# Substitutions in a helical minibinder against ribosomal protein uL22

The starting design was a 71-residue minibinder that laid two helices against a largely helical face of the large ribosomal subunit protein uL22. All structures and binding outcomes here are predictions, with no laboratory measurements behind them.

Target sequence: MSKALLRFVRLSPTKARLIARQIQGMNAELAIASLEFTPNKAARVLSKVVASAVANGSLDAKSALIVSCRVDAGPVLRRSIPRAKGRATAIRKPTSHVFVEVAEGKEMKSSKSHKKNQAEGK

Starting binder sequence: DDDEEELREMMRLLALISVVRILQAIYNIRAEGRENGESPEEIRRRIAEAVGRILEMLAEALRELLAEADQ

This is the structural model for those sequences.
């Protein structure tokens, strides 16, 4: 199992979560390729975090699965846009924390194989 | 305009991911079913269930995306 976390990213948590939910359970290589296919800021960030999680565990993306992809809302940054001298307009910029966890692709098969447990029963 | 283009971009991305997930699910379920000796009927049923779940997730994501765009 391997993880990557990227905090304080300038992304809308709502939009990023839509993508994050869709890539859960995907093969990491396929997810990275899919995210990079369409130009989208949240997709690029998620692709990068997935790739980092794979690299952190020295996993092969071809065999790694995305076990968890979660986006948490971070602080909302306030910015000022300069206008006429001495005045500024306040702007809110949401941030997100992106967490990705990946594991070897065969984990589920080996732990859930039938039989040897003939059902413990209850 | 820019919001509309982003909306289309997001819809395309969500649909692409769903297609890829469906193909992965079909491949994996067939491989596992052959390994476990499952009947073709059992394999088809499991595929239909997996596809249904993926499509339901896509529908939910699209509804949320469209609701966001309505703001």
């Amino acid at each position: 199992m391997s993880k990557a976390l990227l905090r304080f990213v300038r992304l809308s948590p709502t939009k990023a979560r839509l993508i994050a939910r869709q890539i859960q359970g995907m093969n990491a290589e396929l997810a990275i390729a899919s995210l990079e296919f369409t130009p989208n800021k949240a997709a690029r960030v998620l692709s990068k975090v997935v790739a980092s999680a794979v690299a952190n565990g020295s996993l092969d993306a071809k065999s790694a699965l995305i076990v968890s992809c979660r986006v948490d809302a971070g602080p909302v940054l306030r910015r000022s846009i300069p206008r006429a001298k001495g005045r500024a307009t306040a702007i809110r910029k949401p941030t997100s924390h992106v967490f990705v966890e990946v594991a070897e692709g065969k984990e589920m098969k080996s732990s859930k194989s039938h039989k040897k447990n003939q059902a413990e029963g209850k | 305009d820019d919001d509309e283009e982003e909306l289309r971009e997001m819809m395309r991305l969500l649909a692409l991911i769903s297609v890829v997930r469906i193909l992965q699910a079909i491949y994996n379920i067939r491989a596992e079913g052959r390994e476990n000796g499952e009947s073709p009927e059992e394999i088809r049923r499991r595929i239909a269930e997996a596809v249904g779940r993926i499509l339901e997730m896509l529908a939910e994501a699209l509804r949320e995306l469209l609701a966001e765009a309505d703001q």

The binder's first helix supplied most of the interface. Its Met10, Leu13 and Leu14 gathered around target Leu18 and Ile19, while Leu16, Ile17 and Val20 covered a stretch from target Gln22 to Phe37. Binder Glu6 formed a salt bridge with target Lys15, and Glu64, on the second helix, formed another with target Arg21.

## Round 1: isoleucine in place of Leu16

Isoleucine in place of Leu16 left computed binding essentially unchanged. The leucine had rested against target Ser34 and Phe37; isoleucine kept only Phe37, apparently at little cost. The starting design remained the baseline.

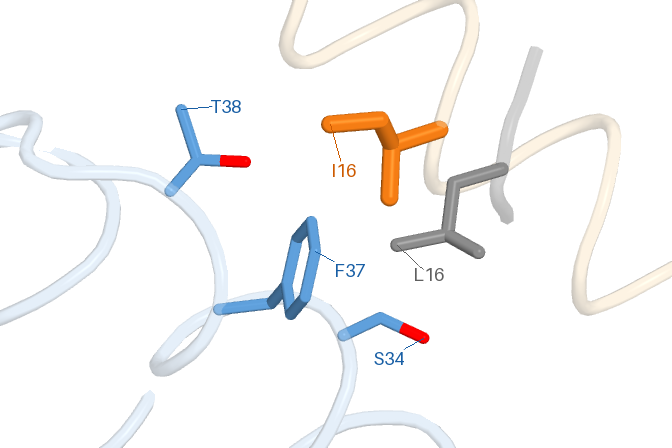
Isoleucine (orange) in place of binder Leu16 (gray), with target Ser34, Phe37 and Thr38 (blue). These views use one predicted model apiece and draw its polar contacts as dashes; some don't hold up in repeat predictions, and the text doesn't count them.

## Round 2: tyrosine in place of Ser18

Tyrosine in place of Ser18 was predicted to weaken binding. Like serine, it hydrogen-bonded to target Gln22, and it also packed against that residue, but the bond from binder Met57's backbone to Gln22 disappeared. The bulky ring may have crowded this spot between the helices. Serine stayed.

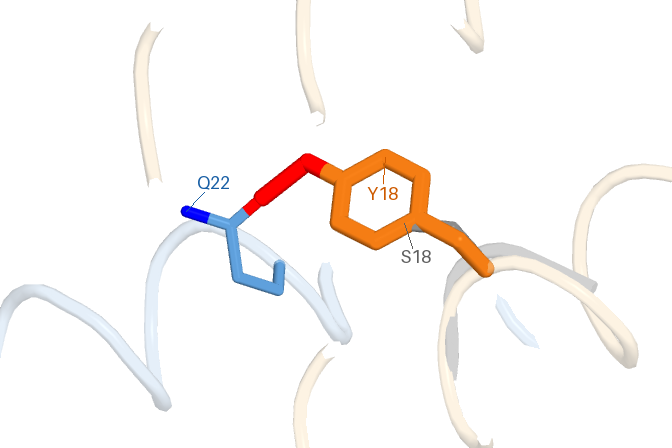
Tyrosine in place of binder Ser18, beside target Gln22.

## Round 3: valine in place of Leu65

Predicted affinity fell with valine in place of Leu65, on the second helix. Both side chains touched target Leu18, so the contacts did not explain the loss, though the shorter valine may have fitted less snugly. Leucine was retained.

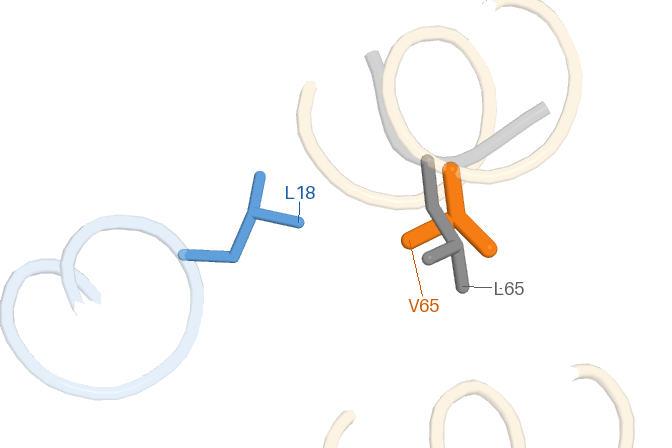
Valine in place of binder Leu65, beside target Leu18.

## Round 4: isoleucine in place of Leu13

Isoleucine in place of Leu13 was predicted to stabilize the complex. It preserved the packing against target Ile19 and Thr38 and also reached Ala43, while binder Leu14 gained contact with target Ile19. Branching nearer the backbone probably suited the shape of this largely nonpolar patch. This design became the baseline.

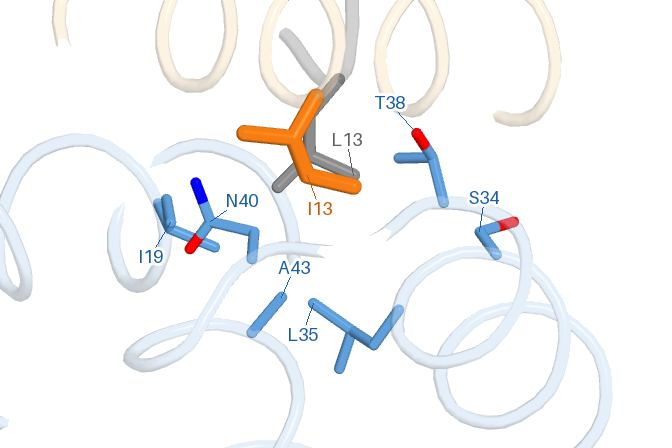
Isoleucine in place of binder Leu13, among target residues including Ile19, Thr38 and Ala43.

## Round 5: proline in place of Glu9, tyrosine in place of Ile13, alanine in place of Leu16

With proline at binder position 9, tyrosine at 13 and alanine at 16, computed binding went down sharply. Ile13 and Leu16 had covered the area around target Ile19, Phe37 and Thr38, with Glu9 at its fringe, but the variant could not be placed reliably. Proline can disrupt a helix, tyrosine needs room and alanine offers little surface, so any of them might have contributed. None was kept.

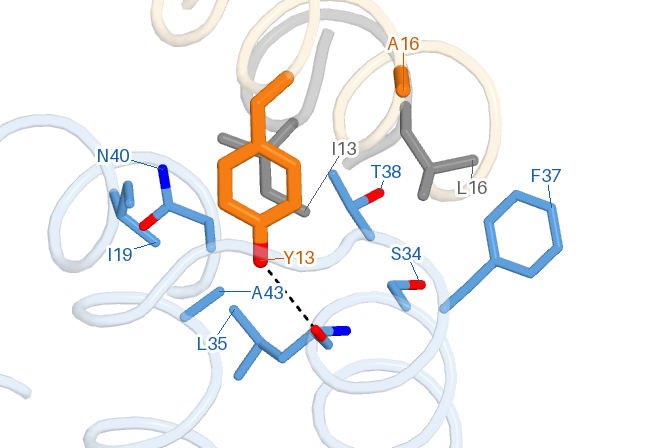
Tyrosine in place of binder Ile13 and alanine in place of Leu16, near target Ile19, Phe37 and Thr38.

## Round 6: glutamine in place of Glu9

Glutamine in place of Glu9 made no appreciable difference to predicted affinity. Glutamate had grazed target Pro39 and Asn40, and glutamine brushed these and Thr38 just as lightly. The charge seemed dispensable at this edge, and the baseline stood.

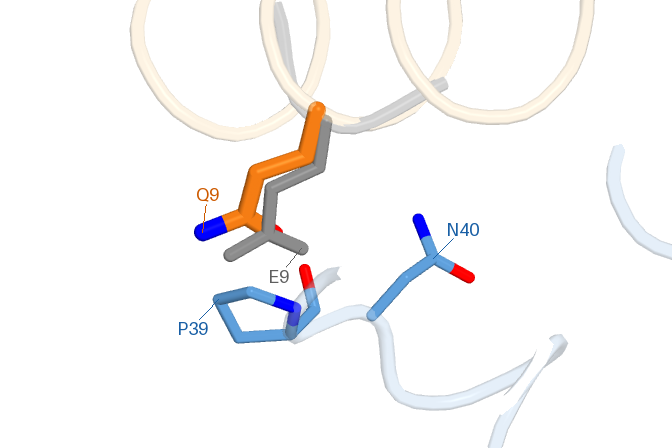
Glutamine in place of binder Glu9 near target Pro39 and Asn40, with the old binder overlaid on the new pose.

## Round 7: glutamine in place of Glu9, glycine in place of Arg12, glutamate in place of Leu66

A binder with glutamine at 9, glycine at 12 and glutamate at 66 was predicted to bind about as well as the baseline. Gln9 hydrogen-bonded to the backbone of target Pro39, and binder Ile13 picked up target Leu35. Glycine gave up arginine's faint touch on target Thr38, while position 66 had no lasting contact in either form. These effects may have been small or may have cancelled, and the set was dropped.

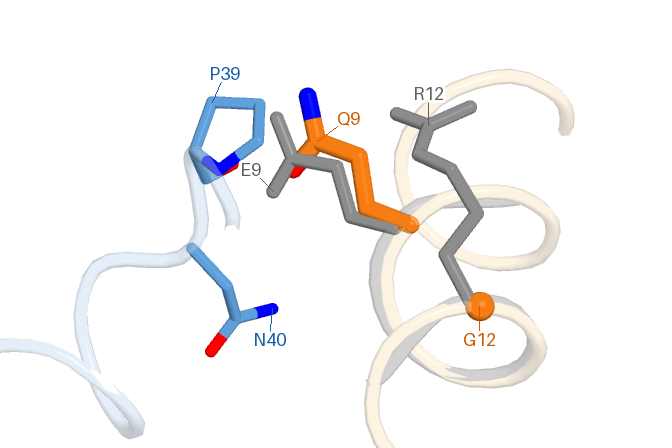
Glutamine in place of binder Glu9 and glycine in place of Arg12, with target Pro39 and Asn40 and the old binder overlaid on the new pose.

## Round 8: aspartate in place of Glu9, serine in place of Val20, lysine in place of Ala61

Together, aspartate at binder position 9, serine at 20 and lysine at 61 were predicted to destabilize the complex severely. Val20 had sat against target Met26 and Leu30, whereas Glu9 and Ala61 only skimmed the target. No dependable pose emerged for the variant. A small polar serine would plausibly suit that hydrophobic patch poorly, but its effect was not isolated. The baseline held.

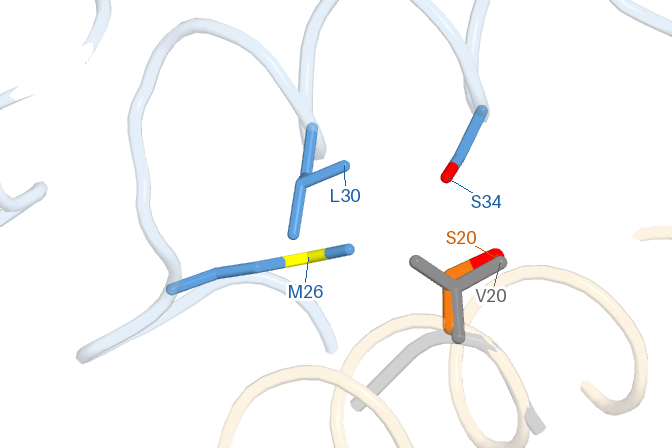
Serine in place of binder Val20 near target Met26, Leu30 and Ser34, with the variant overlaid on the earlier pose.

## Round 9: glutamine in place of Ile17

Predicted affinity fell steeply with glutamine in place of Ile17. Isoleucine had packed against target Gln22 and Ile23; glutamine lost Ile23 and hydrogen-bonded to Ser34. Binder Ile13, Leu14 and Leu16 also lost target Ala43, Ile19 and Phe37, respectively. The new bond apparently could not repay the disturbed hydrophobic packing, and isoleucine stayed.

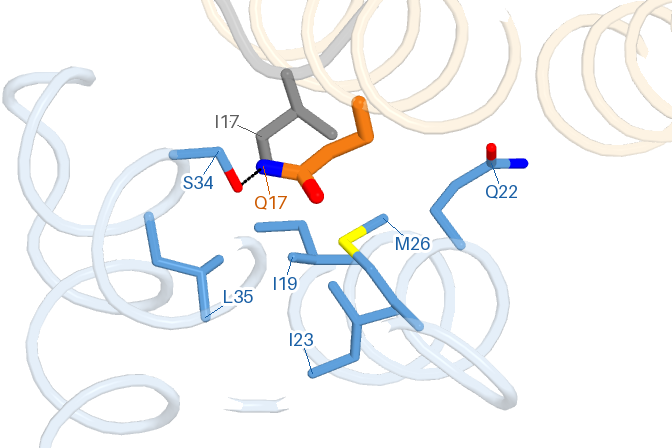
Glutamine in place of binder Ile17, among target residues including Gln22, Ile23 and Ser34.

## Round 10: glycine in place of Leu14

Glycine in place of Leu14 was predicted to weaken binding greatly. Leucine had covered target Leu18 and Ile19, whereas glycine scarcely reached Leu18 and Gln22, and contacts shifted along both binder helices. Removing the side chain probably left a cavity and made the helix more flexible. The substitution was discarded.

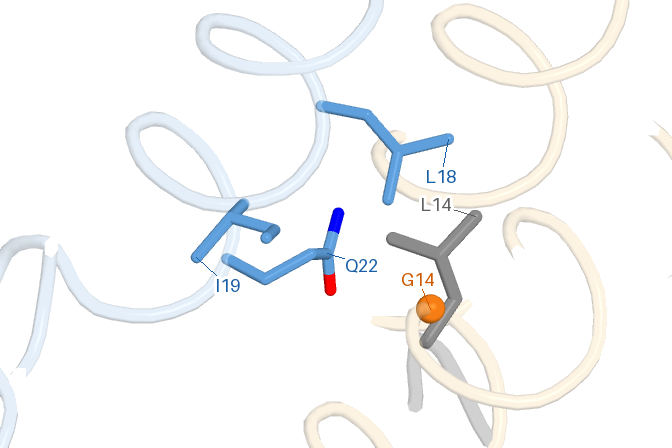
Glycine in place of binder Leu14, with target Leu18, Ile19 and Gln22.

## Round 11: aspartate in place of Glu6, glutamate in place of Arg21, arginine in place of Glu64

Computed binding went down with aspartate at binder position 6, glutamate at 21 and arginine at 64. Asp6 preserved the salt bridge to target Lys15. Glu21 still touched target Met26 but lost arginine's hydrogen bonds to the target backbone at Gln22 and Gln24. Arg64 replaced the salt bridge to target Arg21 with a close pairing of positive charges. Either of these last two changes could have been costly, and all three were set aside.

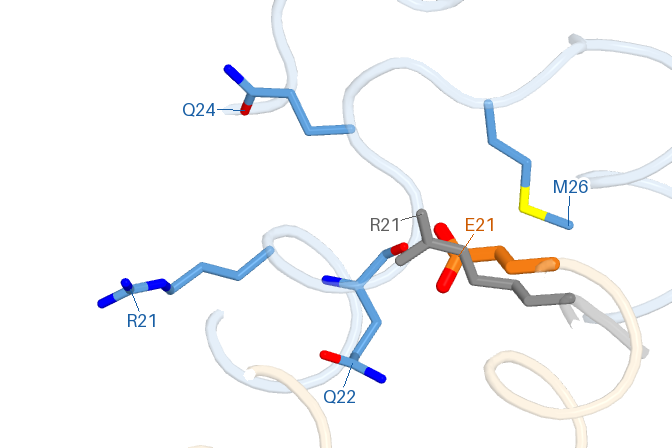
Glutamate in place of binder Arg21, with the target's own Arg21, Gln22, Gln24 and Met26.

## Round 12: glutamate in place of Met57

With glutamate in place of Met57, the design was predicted to bind better. The backbone hydrogen bond from this second-helix position to target Gln22 gave way to a glancing contact, while binder Arg21 gained a hydrogen bond to Gln22. The benefit may therefore have been indirect, through rearranged polar contacts. Glu57 joined the baseline.

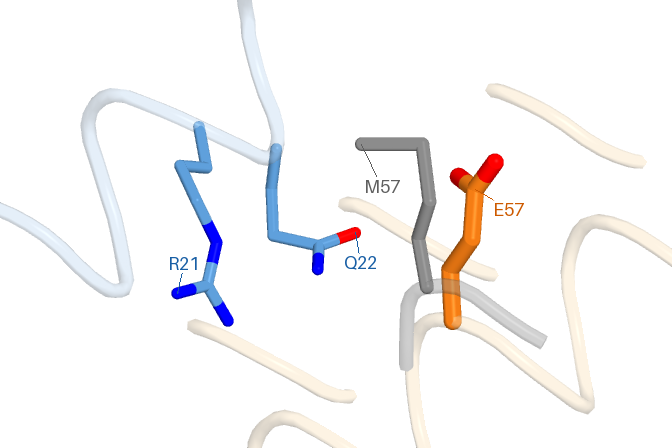
Glutamate in place of binder Met57, near target Arg21 and Gln22.

## Round 13: tyrosine in place of Leu23, arginine in place of Ala31, leucine in place of Glu68

Predicted affinity rose with tyrosine at binder position 23, arginine at 31 and leucine at 68. Neither Leu23 nor Ala31 had engaged the target consistently. Tyr23 now lay against target Leu30 and Met108, and Arg31 against target Lys106 despite their like charges. Leu68 kept glutamate's contact with target Thr14 but lost Lys15, and binder Gln24 gained a bond to the backbone of target Asn27. Broader nonpolar coverage might explain the gain, though no substitution was tested alone. All three entered the baseline.

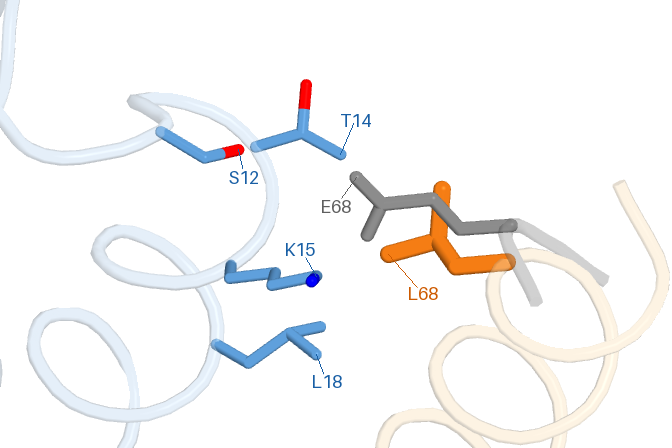
Leucine in place of binder Glu68, with target Ser12, Thr14, Lys15 and Leu18.

## Round 14: phenylalanine in place of Ile17

Phenylalanine in place of Ile17 was predicted to destabilize the complex greatly. The ring kept target Gln22 and Ile23 and added Ser34 and Leu35, yet its binder neighbours lost target Ala43, Ile19 and Phe37, just as with glutamine. The site seemed to require a particular shape as well as nonpolar character. Isoleucine was retained.

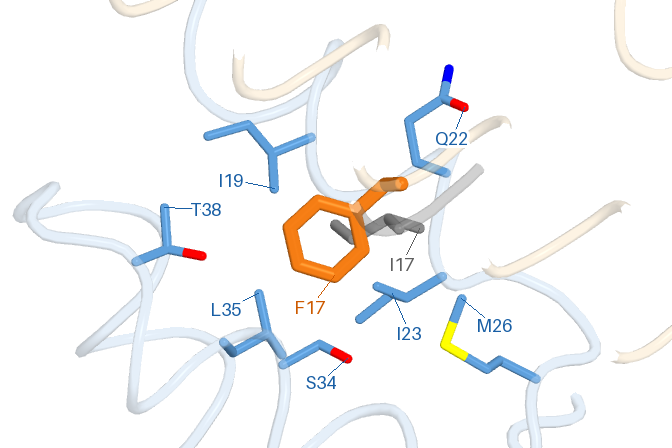
Phenylalanine in place of binder Ile17, among target residues including Gln22, Ile23, Ser34 and Leu35.

## Round 15: alanine in place of Ile13

Alanine in place of Ile13 sent computed binding down. It held on to target Thr38 but no longer reached Ile19 or Ala43, suggesting that a methyl group was too small for the space isoleucine had filled. The baseline was unchanged.

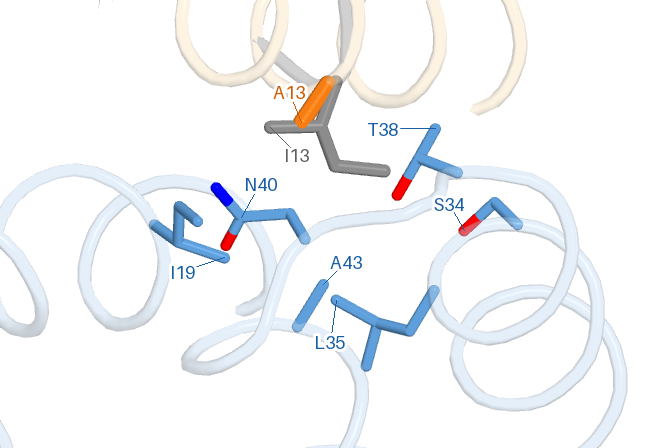
Alanine in place of binder Ile13, among target residues including Ile19, Thr38 and Ala43.

## Round 16: aspartate in place of Glu9, phenylalanine in place of Met10, histidine in place of Leu68

The binder carrying aspartate at 9, phenylalanine at 10 and histidine at 68 was predicted to bind worse. Asp9 remained peripheral, and His68 still met target Thr14. Phe10 kept methionine's contacts with target Lys15 and Ile19 but lost Leu18, while binder Ile13 lost target Thr38. A rigid ring may have fitted less well than flexible methionine, although the other substitutions could have contributed. None was carried forward.

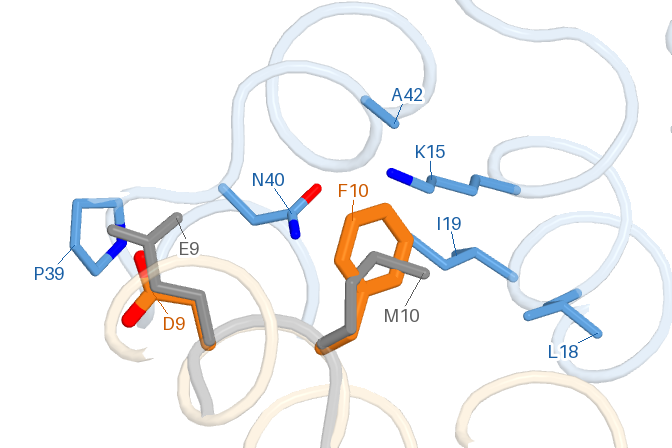
Phenylalanine in place of binder Met10 and aspartate in place of Glu9, near target Lys15, Leu18, Ile19, Pro39 and Asn40.

## Round 17: serine in place of Arg21

Serine in place of binder Arg21 was predicted to weaken binding. Arginine had hydrogen-bonded to both the backbone and side chain of target Gln22 and leaned on Met26. Serine hardly reached either residue, and a new bond from binder Ser18 to target Gln22 apparently did not compensate. Arginine stayed.

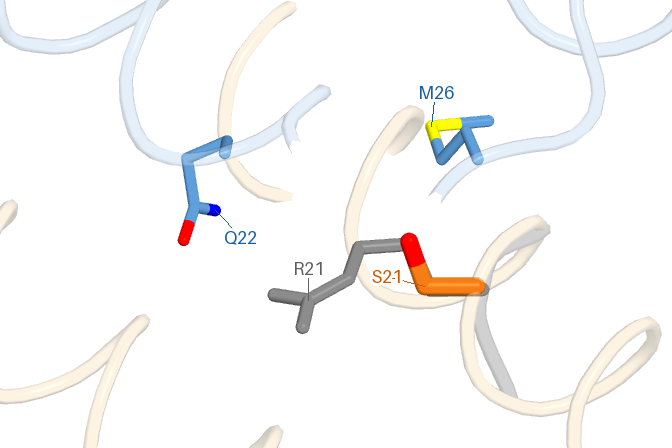
Serine in place of binder Arg21 near target Gln22 and Met26, with the old binder overlaid on the new pose.

## The resulting design and what the predictions favor

The best design came from round 13 and was predicted to bind far better than the start. It carried the new residues Ile13, Tyr23, Arg31, Glu57 and Leu68.

Final binder sequence: DDDEEELREMMRILALISVVRIYQAIYNIRREGRENGESPEEIRRRIAEAVGRILEELAEALRELLALADQ

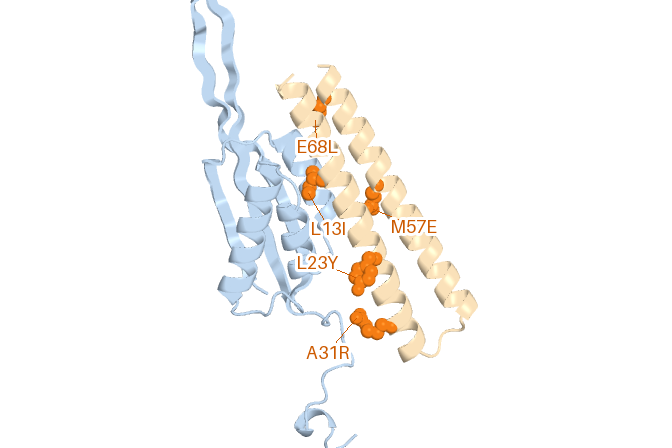
The final complex, with the target pale blue, the binder pale orange and side chains that differ from the start as orange spheres.

Against uL22, the predictions favor a closely fitted aliphatic core on the binder's first helix: isoleucine at 13 against target Ile19, Thr38 and Ala43, leucine at 14 over Leu18 and Ile19, and isoleucine at 17 against Gln22 and Ile23. Binder position 16 accepted leucine or isoleucine, while 65 preferred leucine to valine. A long hydrogen-bond donor, arginine, is favored at binder position 21 for target Gln22, with glutamate at 57.

Evidence from combined substitutions is less certain, but it supports keeping binder Met10 and Val20, an acidic residue at 64 opposite target Arg21, and the binder's Tyr23, Arg31 and Leu68 as a set. The predictions argue against shrinking binder positions 13, 14 or 21, putting a polar or aromatic residue at 17, or placing a bulky ring at 18, even when such changes create new contacts.